The target was a bacterial plasmid stabilization protein, or possibly a single domain of it, and the binder was a nanobody.

Target sequence: MSKNYVLDMTNKAFKYLESLENKQCKQVAIKMLSLLRNPYPNDSELLRGHSRYRRVDIGEYRIIYVVEDNVIQILAIGPRNDDAVYKRFL

Starting nanobody: QVQLQESGGGLVQAGGSLRLSCVASGRDLSDHVMVWFRQAPGKERKFVAAIYETSTDYAESVKGRFTISRDNAKNTVHLQMNSLKPEDTAVYYCHSKNIFSDEEYWGKGTQVTVSS

Modelled complex:
């Protein structure tokens, strides 16, 4: 049975979401809200080490969040930039 | 171009305190999670603490004794270590990890030795 989660977000993350064009804003908002149903989807990954920061992707965008008890805190939303920097130097 | 330089390590008696600093140069790392790791001789590098903006996270073994903080104006991260134990003896490494990419950097480390 699903736990009852609540979603919280930083002002910075909200401003970024608000700045997106309507289609992209909708895509990112839906992905973010989907975490309420499952905060640990298969495409969620931990950031480096044993820290509890997580990421999920949708299209060209990445959502950074942490789950503490029943609270999903959206820390940042921004453009994906997977291996681009490292590939340039390899 | 990016360099992380740790300082503030040394020898201290059990129960004492130390304050580590990590100064970043070469670029603004505000879009990075800043992390402290430590490595005792012959052991794996272990997570100690992380900070992104005002969000902090700690390993259970240091919670309540260590405090991570960040000074964006000085491009510096601190680790205040109180109530030190011999088990805290290790080389402490500063690490930065971009939240949106695979970009990451490591410092060279600073030795902390806690005598009984």
């Amino acid at each position: 049975m699903s736990k009852n989660y609540v979603l919280d977000m930083t002002n910075k993350a909200f401003k970024y979401l608000e700045s997106l064009e309507n289609k992209q804003c909708k895509q990112v908002a839906i992905k973010m809200l989907s975490l309420l149903r499952n905060p640990y989807p298969n495409d969620s990954e931990l950031l480096r080490g044993h820290s509890r920061y997580r990421r999920v992707d949708i299209g060209e965008y990445r959502i950074i969040y942490v789950v503490e008890d029943n609270v999903i805190q959206i820390l940042a939303i921004g453009p994906r930039n997977d291996d681009a920097v490292y590939k340039r130097f390899l | 171009q990016v360099q992380l330089q740790e300082s503030g390590g040394g020898l201290v008696q059990a129960g004492g305190s130390l304050r580590l600093s990590c100064v970043a140069s070469g670029r603004d790392l505000s879009d990075h999670v800043m992390v402290w790791f430590r490595q005792a001789p012959g052991k794996e590098r272990k997570f100690v603490a992380a900070i992104y903006e005002t969000s902090t996270d700690y390993a259970e073994s240091v919670k309540g004794r260590f405090t991570i903080s960040r000074d964006n104006a000085k491009n510096t991260v601190h680790l205040q270590m109180n109530s030190l134990k011999p088990e805290d003896t290790a080389v402490y490494y500063c690490h930065s990890k971009n939240i949106f990419s695979d970009e990451e950097y490591w410092g060279k480390g600073t030795q902390v030795t806690v005598s009984s």

The site on the target combined a loop running from Leu47 to Tyr53 with strands bearing the hydrophobic Ile64, Val66, Leu75, Ala76 and Ile77. Positive charge came from Arg48, Arg52, Arg55 and Arg62, and from Lys12 on a helix. Residues are numbered sequentially along each chain, not by an antibody scheme.

All structures and outcomes here were computed rather than measured, and real binding may differ. Each candidate was made from the incumbent, the best design up to that point, and compared with it.

## Candidate 1: Tyr58Trp

Tyr58Trp in the binder's CDR2 was expected to leave affinity essentially intact. Neither ring made steady contact with the target, so the larger one apparently had nothing to exploit. The starting design remained the incumbent.

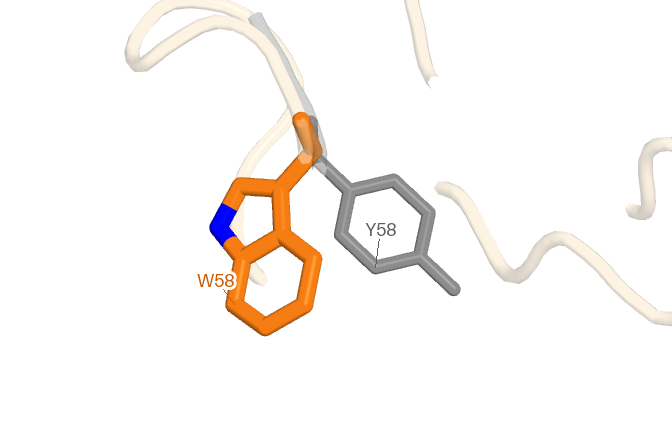
Tyr58Trp, with the old side chain in gray and the new in orange; target residues are blue in these close-ups, though none lies near enough to appear here. Dashes in these pictures mark polar contacts in a single prediction; some don't hold up in repeat predictions, and the text doesn't count them.

## Candidate 2: Asp57Gly and Asp102Asn

With Asp57Gly in CDR2 and Asp102Asn in CDR3, predicted affinity went down, and the complex could not be placed reliably. Asp57 had formed a salt bridge with the target's Arg52 and a hydrogen bond to its backbone, while Asp102 had only grazed target Arg55, Asn81 and Asp82. Losing the bridge seemed the likelier cost, although the edits were not separated. Neither was kept.

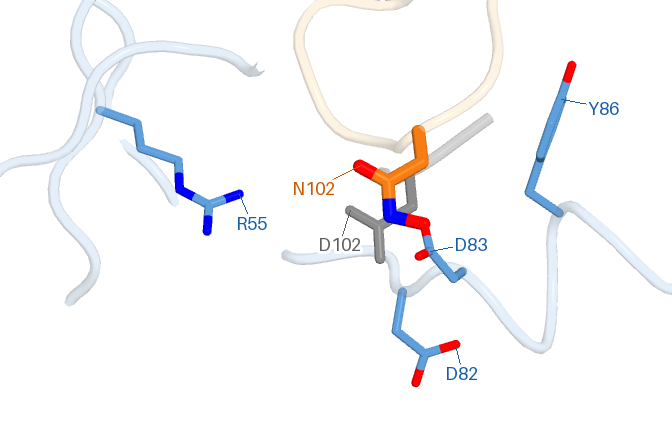
Asp102Asn beside target Arg55, Asp82, Asp83 and Tyr86.

## Candidate 3: Ala50Leu and Glu104Gln

Once Ala50Leu in CDR2 and Glu104Gln in CDR3 were introduced, the nanobody was predicted to bind far more weakly, with no dependable binding geometry. Ala50 had lightly brushed the target's Ser51 and Tyr53, and Glu104 had formed a salt bridge with target Arg48. Crowding by leucine, the missing charge or both could have been responsible. The pair was dropped.

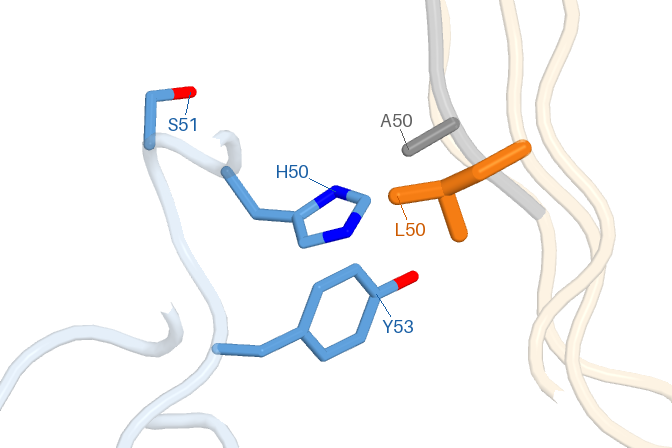
Ala50Leu near target His50, Ser51 and Tyr53.

## Candidate 4: Tyr52Lys

The Tyr52Lys variant's affinity was estimated to be far below the incumbent's, and its position on the target was uncertain. This CDR2 tyrosine had rested against target Leu75 and hydrogen-bonded to target Lys12. Lysine removed the ring and brought a like charge toward Lys12, both plausible penalties. Tyr52 stayed.

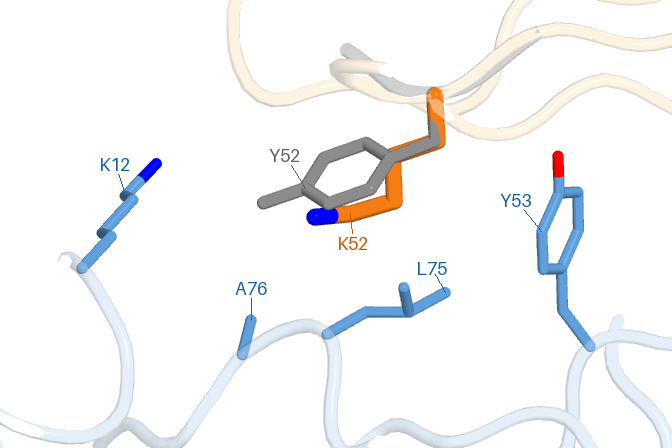
Tyr52Lys, overlaid on the earlier design's pose, with target Lys12, Tyr53, Leu75 and Ala76.

## Candidate 5: Ile99Arg and Asp102Glu

Ile99Arg and Asp102Glu, both in CDR3, were expected to lower affinity sharply, and no convincing complex emerged. Ile99 had lain against the target's Ile64, whereas Asp102 had been peripheral. Burying a charge on a hydrophobic surface is costly, which made arginine the natural suspect, though its effect was not isolated. Both edits were discarded.

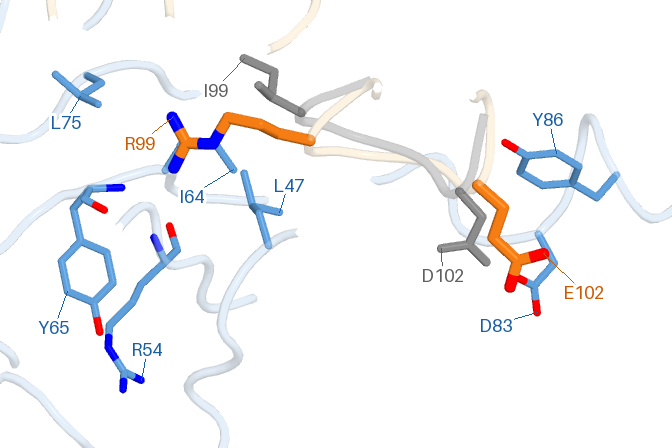
Ile99Arg and Asp102Glu, overlaid on the earlier design's pose, among target residues including Leu47, Ile64, Asp83 and Tyr86.

## Candidate 6: Glu103Gln

For Glu103Gln in CDR3, predicted affinity stayed about level. The glutamate's contact with target Tyr86 disappeared, while binder Asp31 gained a salt bridge to target Lys12 and binder His95 a hydrogen bond to target Arg48. Either the lost contact mattered little or these gains offset it. The incumbent stood.

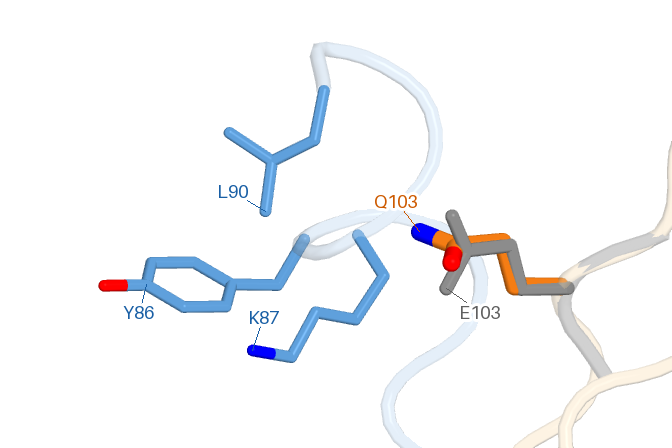
Glu103Gln near target Tyr86, Lys87 and Leu90.

## Candidate 7: Thr54Arg and Ile99Phe

With Thr54Arg in CDR2 and Ile99Phe in CDR3, the nanobody became a tighter binder in the prediction. Position 54 had no steady contact before or after. Where Ile99 had reached only the target's Ile64, Phe99 also met Leu47 and Tyr53 and made a backbone hydrogen bond to Arg62. Binder His95 and Lys97 left target Arg48, and Lys97 no longer sat near the like charge of target Arg55.

A broad ring filling a hydrophobic patch was a reasonable explanation, but this pair alone could not assign the credit. Both edits passed into the new incumbent.

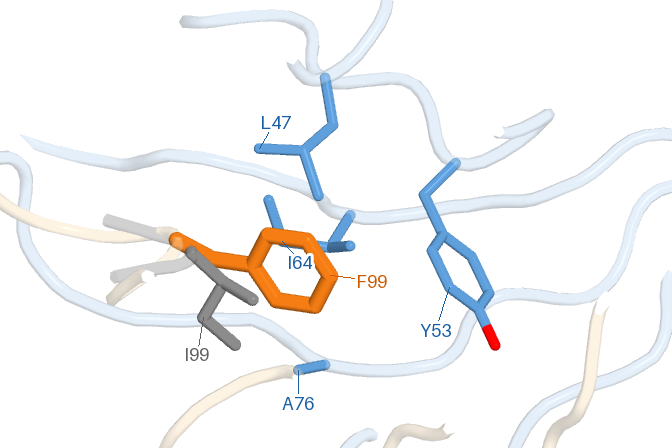
Ile99Phe with target Leu47, Tyr53, Ile64 and Ala76.

## Candidate 8: Phe100Asp

Affinity for the Phe100Asp variant was estimated to be much lower than the incumbent's, and its placement was unresolved. This CDR3 phenylalanine had nestled against the target's Arg62, Ile64, Ala76, Ile77 and Gly78, with a backbone-to-backbone hydrogen bond to Asn81. A short, charged side chain presumably could not replace that largely nonpolar packing, even with an arginine nearby. Phe100 was retained.

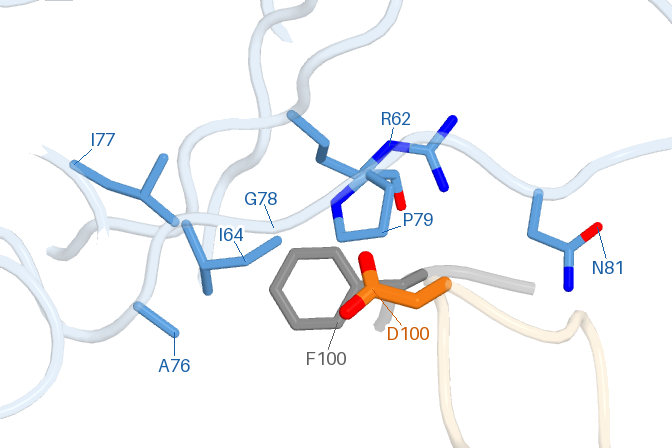
Phe100Asp, overlaid on the earlier design's pose, with target Arg62, Ile64, Ala76 to Pro79, and Asn81.

## Candidate 9: Asp57Met

Asp57Met in CDR2 was expected to lower affinity. Methionine still touched the target's Arg52 and Tyr53 and extended to Val66, but it gave up the salt bridge and the hydrogen bond to the Arg52 backbone. Binder Ser55 also lost its packing against Tyr53. Extra hydrophobic contact apparently did not repay the polar losses, and the edit was dropped.

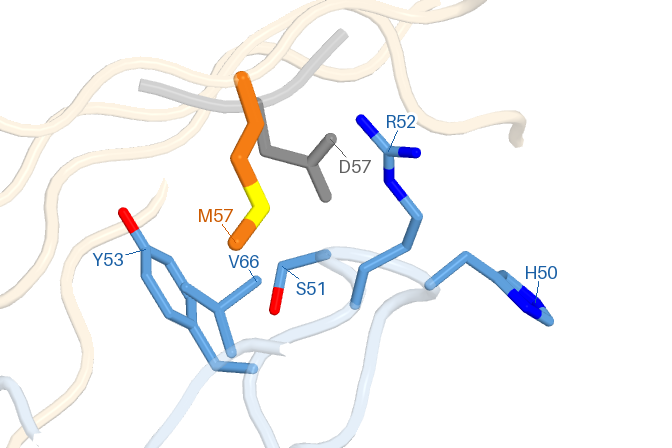
Asp57Met beside target His50 to Tyr53 and Val66.

## Candidate 10: Ser55Met

Ser55Met in CDR2 sent predicted affinity down. Serine had hydrogen-bonded to target Tyr53 through both backbone and side chain, and had touched Tyr53 and Leu75. Methionine kept Leu75 and reached target Thr10, but lost Tyr53 altogether.

Binder His95 gained a hydrogen bond to target His50, yet framework Phe47 parted from target His50 and Ser51, and binder Tyr52 from Leu75. These scattered changes suggested that the longer side chain had shifted the fit. Ser55 stayed.

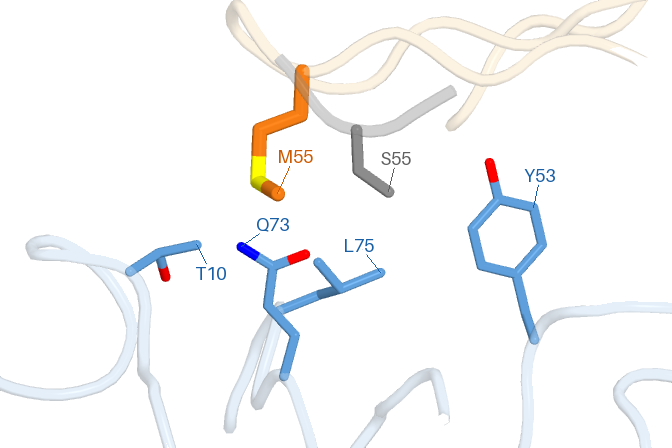
Ser55Met with target Thr10, Tyr53, Gln73 and Leu75.

## Candidate 11: Ala50Leu and Tyr58Phe

Once Ala50Leu and Tyr58Phe were introduced into CDR2, the modelled binding became far weaker. Leu50 touched target Ser51 as well as Tyr53, which alanine had already reached. Binder Val33 lost contact with that tyrosine, while binder Tyr52 gained it. Position 58 still stood clear of the target.

Since tryptophan had been tolerated at 58 and both Leu50 candidates had fared badly, crowding at 50 was the likelier cause, though leucine was never tested alone. Neither edit was kept.

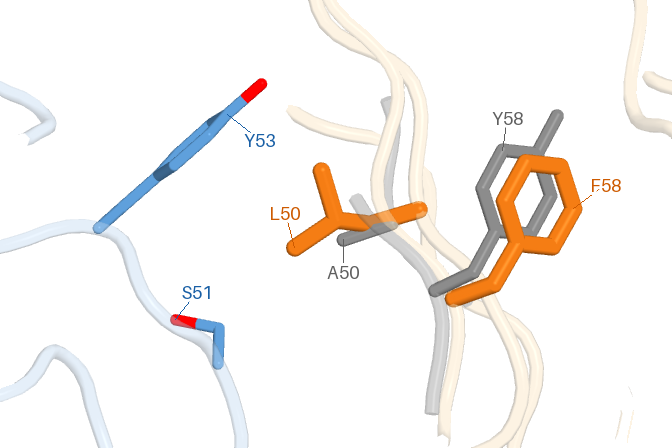
Ala50Leu and Tyr58Phe, shown with target Ser51 and Tyr53.

## Candidate 12: Ser101Thr

The Ser101Thr variant's affinity was estimated to exceed the incumbent's. Both residues at this CDR3 position lay against target Asn81. Elsewhere, binder Val33 and Val35 gained contact with target His50, and binder Tyr52 replaced Val33 and Ala50 against target Tyr53. The branched threonine may have steadied the loop, but its own contact did not explain the gain. This candidate became the incumbent.

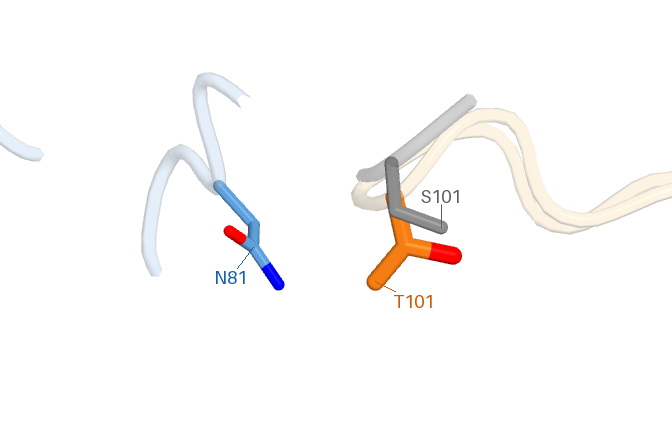
Ser101Thr beside target Asn81.

## Candidate 13: Asp57Asn

Asp57Asn in CDR2 was expected to reduce affinity greatly. Asparagine remained against target Arg52 and added packing and a hydrogen bond with target Tyr53, which binder Val33 also touched again. The salt bridge, however, was gone. Because the two side chains are nearly the same shape, the result pointed to the negative charge, which glycine and methionine had also lacked. Asp57 was retained.

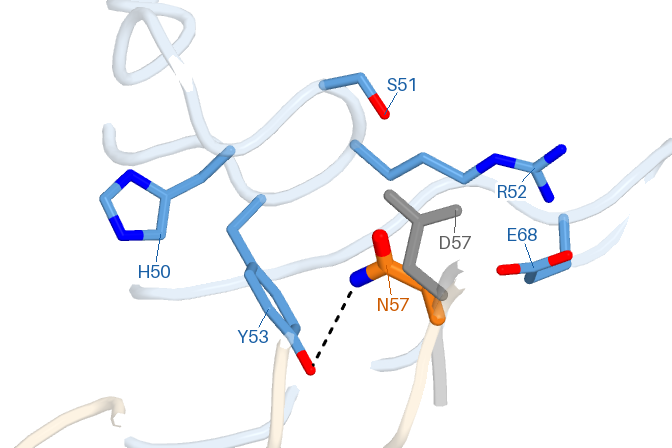
Asp57Asn with target His50 to Tyr53 and Glu68.

## Candidate 14: Phe99Ile

With the reversion Phe99Ile in CDR3, predicted affinity fell steeply. Isoleucine held only the target's Ile64, losing Leu47, Tyr53 and the backbone hydrogen bonds to Arg55 and Arg62. Binder Val33 and Val35 also left target His50, and binder Tyr52 left Ile64. With Arg54 still in the binder, this comparison isolated the value of the phenylalanine, which was kept.

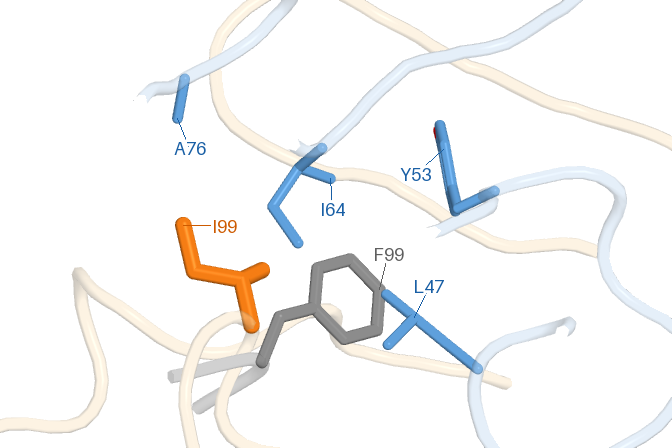
Phe99Ile with target Leu47, Tyr53, Ile64 and Ala76.

## Candidate 15: Ser55Ala

Once Ser55Ala was introduced into CDR2, the nanobody was predicted to bind about as tightly as before. Alanine lost the side-chain hydrogen bond and packing with target Tyr53, but kept the backbone bond to it and the contact with target Leu75.

Nearby, binder Ala50 and Tyr52 gained interactions with Tyr53, and binder Glu53 with Leu75, while binder Val33 and Phe37 let go of target His50 and Gly49, respectively. Set beside the methionine result, this suggested that small size mattered more than the hydroxyl. The incumbent kept its serine.

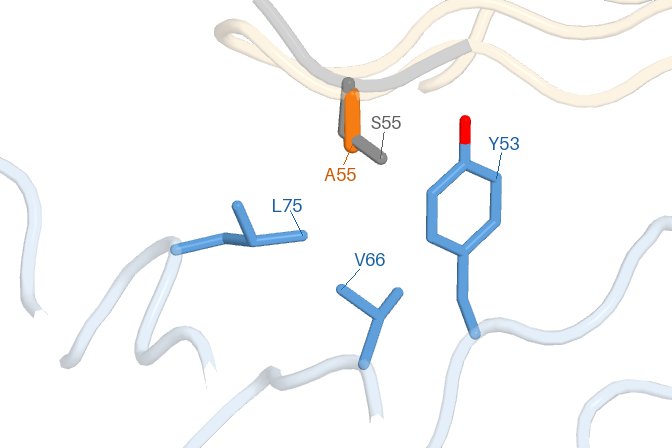
Ser55Ala near target Tyr53, Val66 and Leu75.

## Candidate 16: Val33Ala

The Val33Ala variant's affinity was estimated to be higher than the incumbent's. This CDR1 valine had touched target His50, whereas alanine made no steady contact. Binder Val35 also left His50, and Ser55 lost its side-chain hydrogen bond to target Tyr53. Relief of crowding was possible, but the contacts did not account for the improvement. The edit was carried forward.

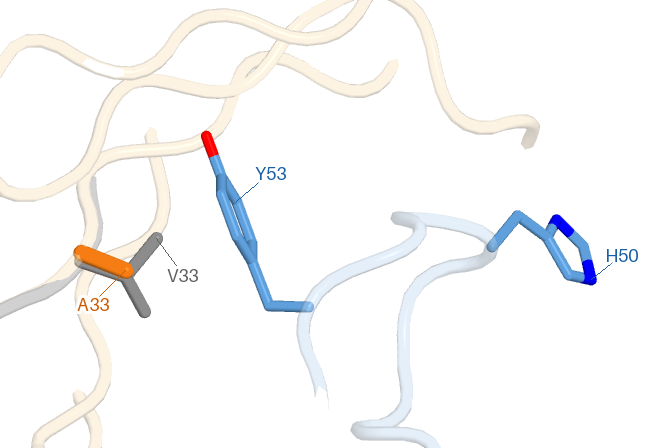
Val33Ala near target His50 and Tyr53.

## The resulting design

The best design was candidate 16, carrying Val33Ala, Thr54Arg, Ile99Phe and Ser101Thr. It was predicted to bind far better than the starting nanobody, with a confidently modelled interface.

Final nanobody: QVQLQESGGGLVQAGGSLRLSCVASGRDLSDHAMVWFRQAPGKERKFVAAIYERSTDYAESVKGRFTISRDNAKNTVHLQMNSLKPEDTAVYYCHSKNFFTDEEYWGKGTQVTVSS

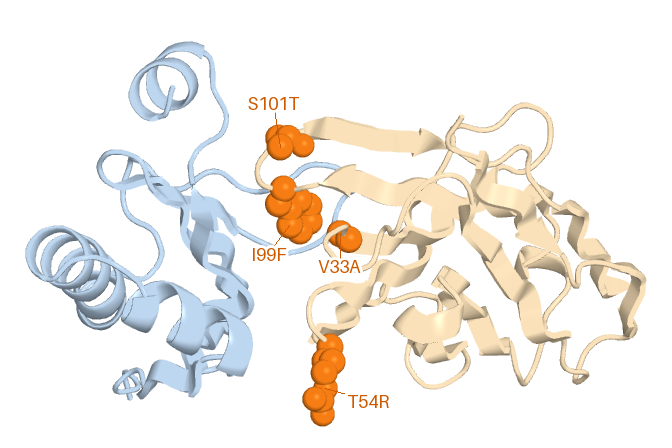
The final complex, with the target in pale blue, the binder in pale orange and the side chains that differ from the start as orange spheres.

## What the target favored

The predictions favored an aromatic core in the binder. Phe99 covered the target's Leu47, Tyr53 and Ile64, and Phe100 lay across Arg62, Ile64 and Ala76 to Gly78. Binder Tyr52 met target Tyr53, Ile64, Leu75 and Ala76. Every candidate that put a charge at one of these positions fared far worse, and even isoleucine fell well short at 99.

Negative charge was favored opposite the target's basic residues, most clearly Asp57 against Arg52. In the final model, binder Glu53 also paired with target Lys12 and Asp102 with target Arg55, while framework Phe47 rested on target Gly49 to Ser51, although none of these was tested alone.

Beside the target's His50 and Tyr53, the predictions preferred small binder residues: alanine at 33, serine or alanine at 55, and probably alanine at 50. Threonine was preferred to serine at 101, the single edits at 58 and 103 made little difference, and Arg54 had no demonstrated role. The changes to avoid were shrinking or charging the aromatic core, neutralizing Asp57, and adding bulk against the target's loop, even where it created new contacts.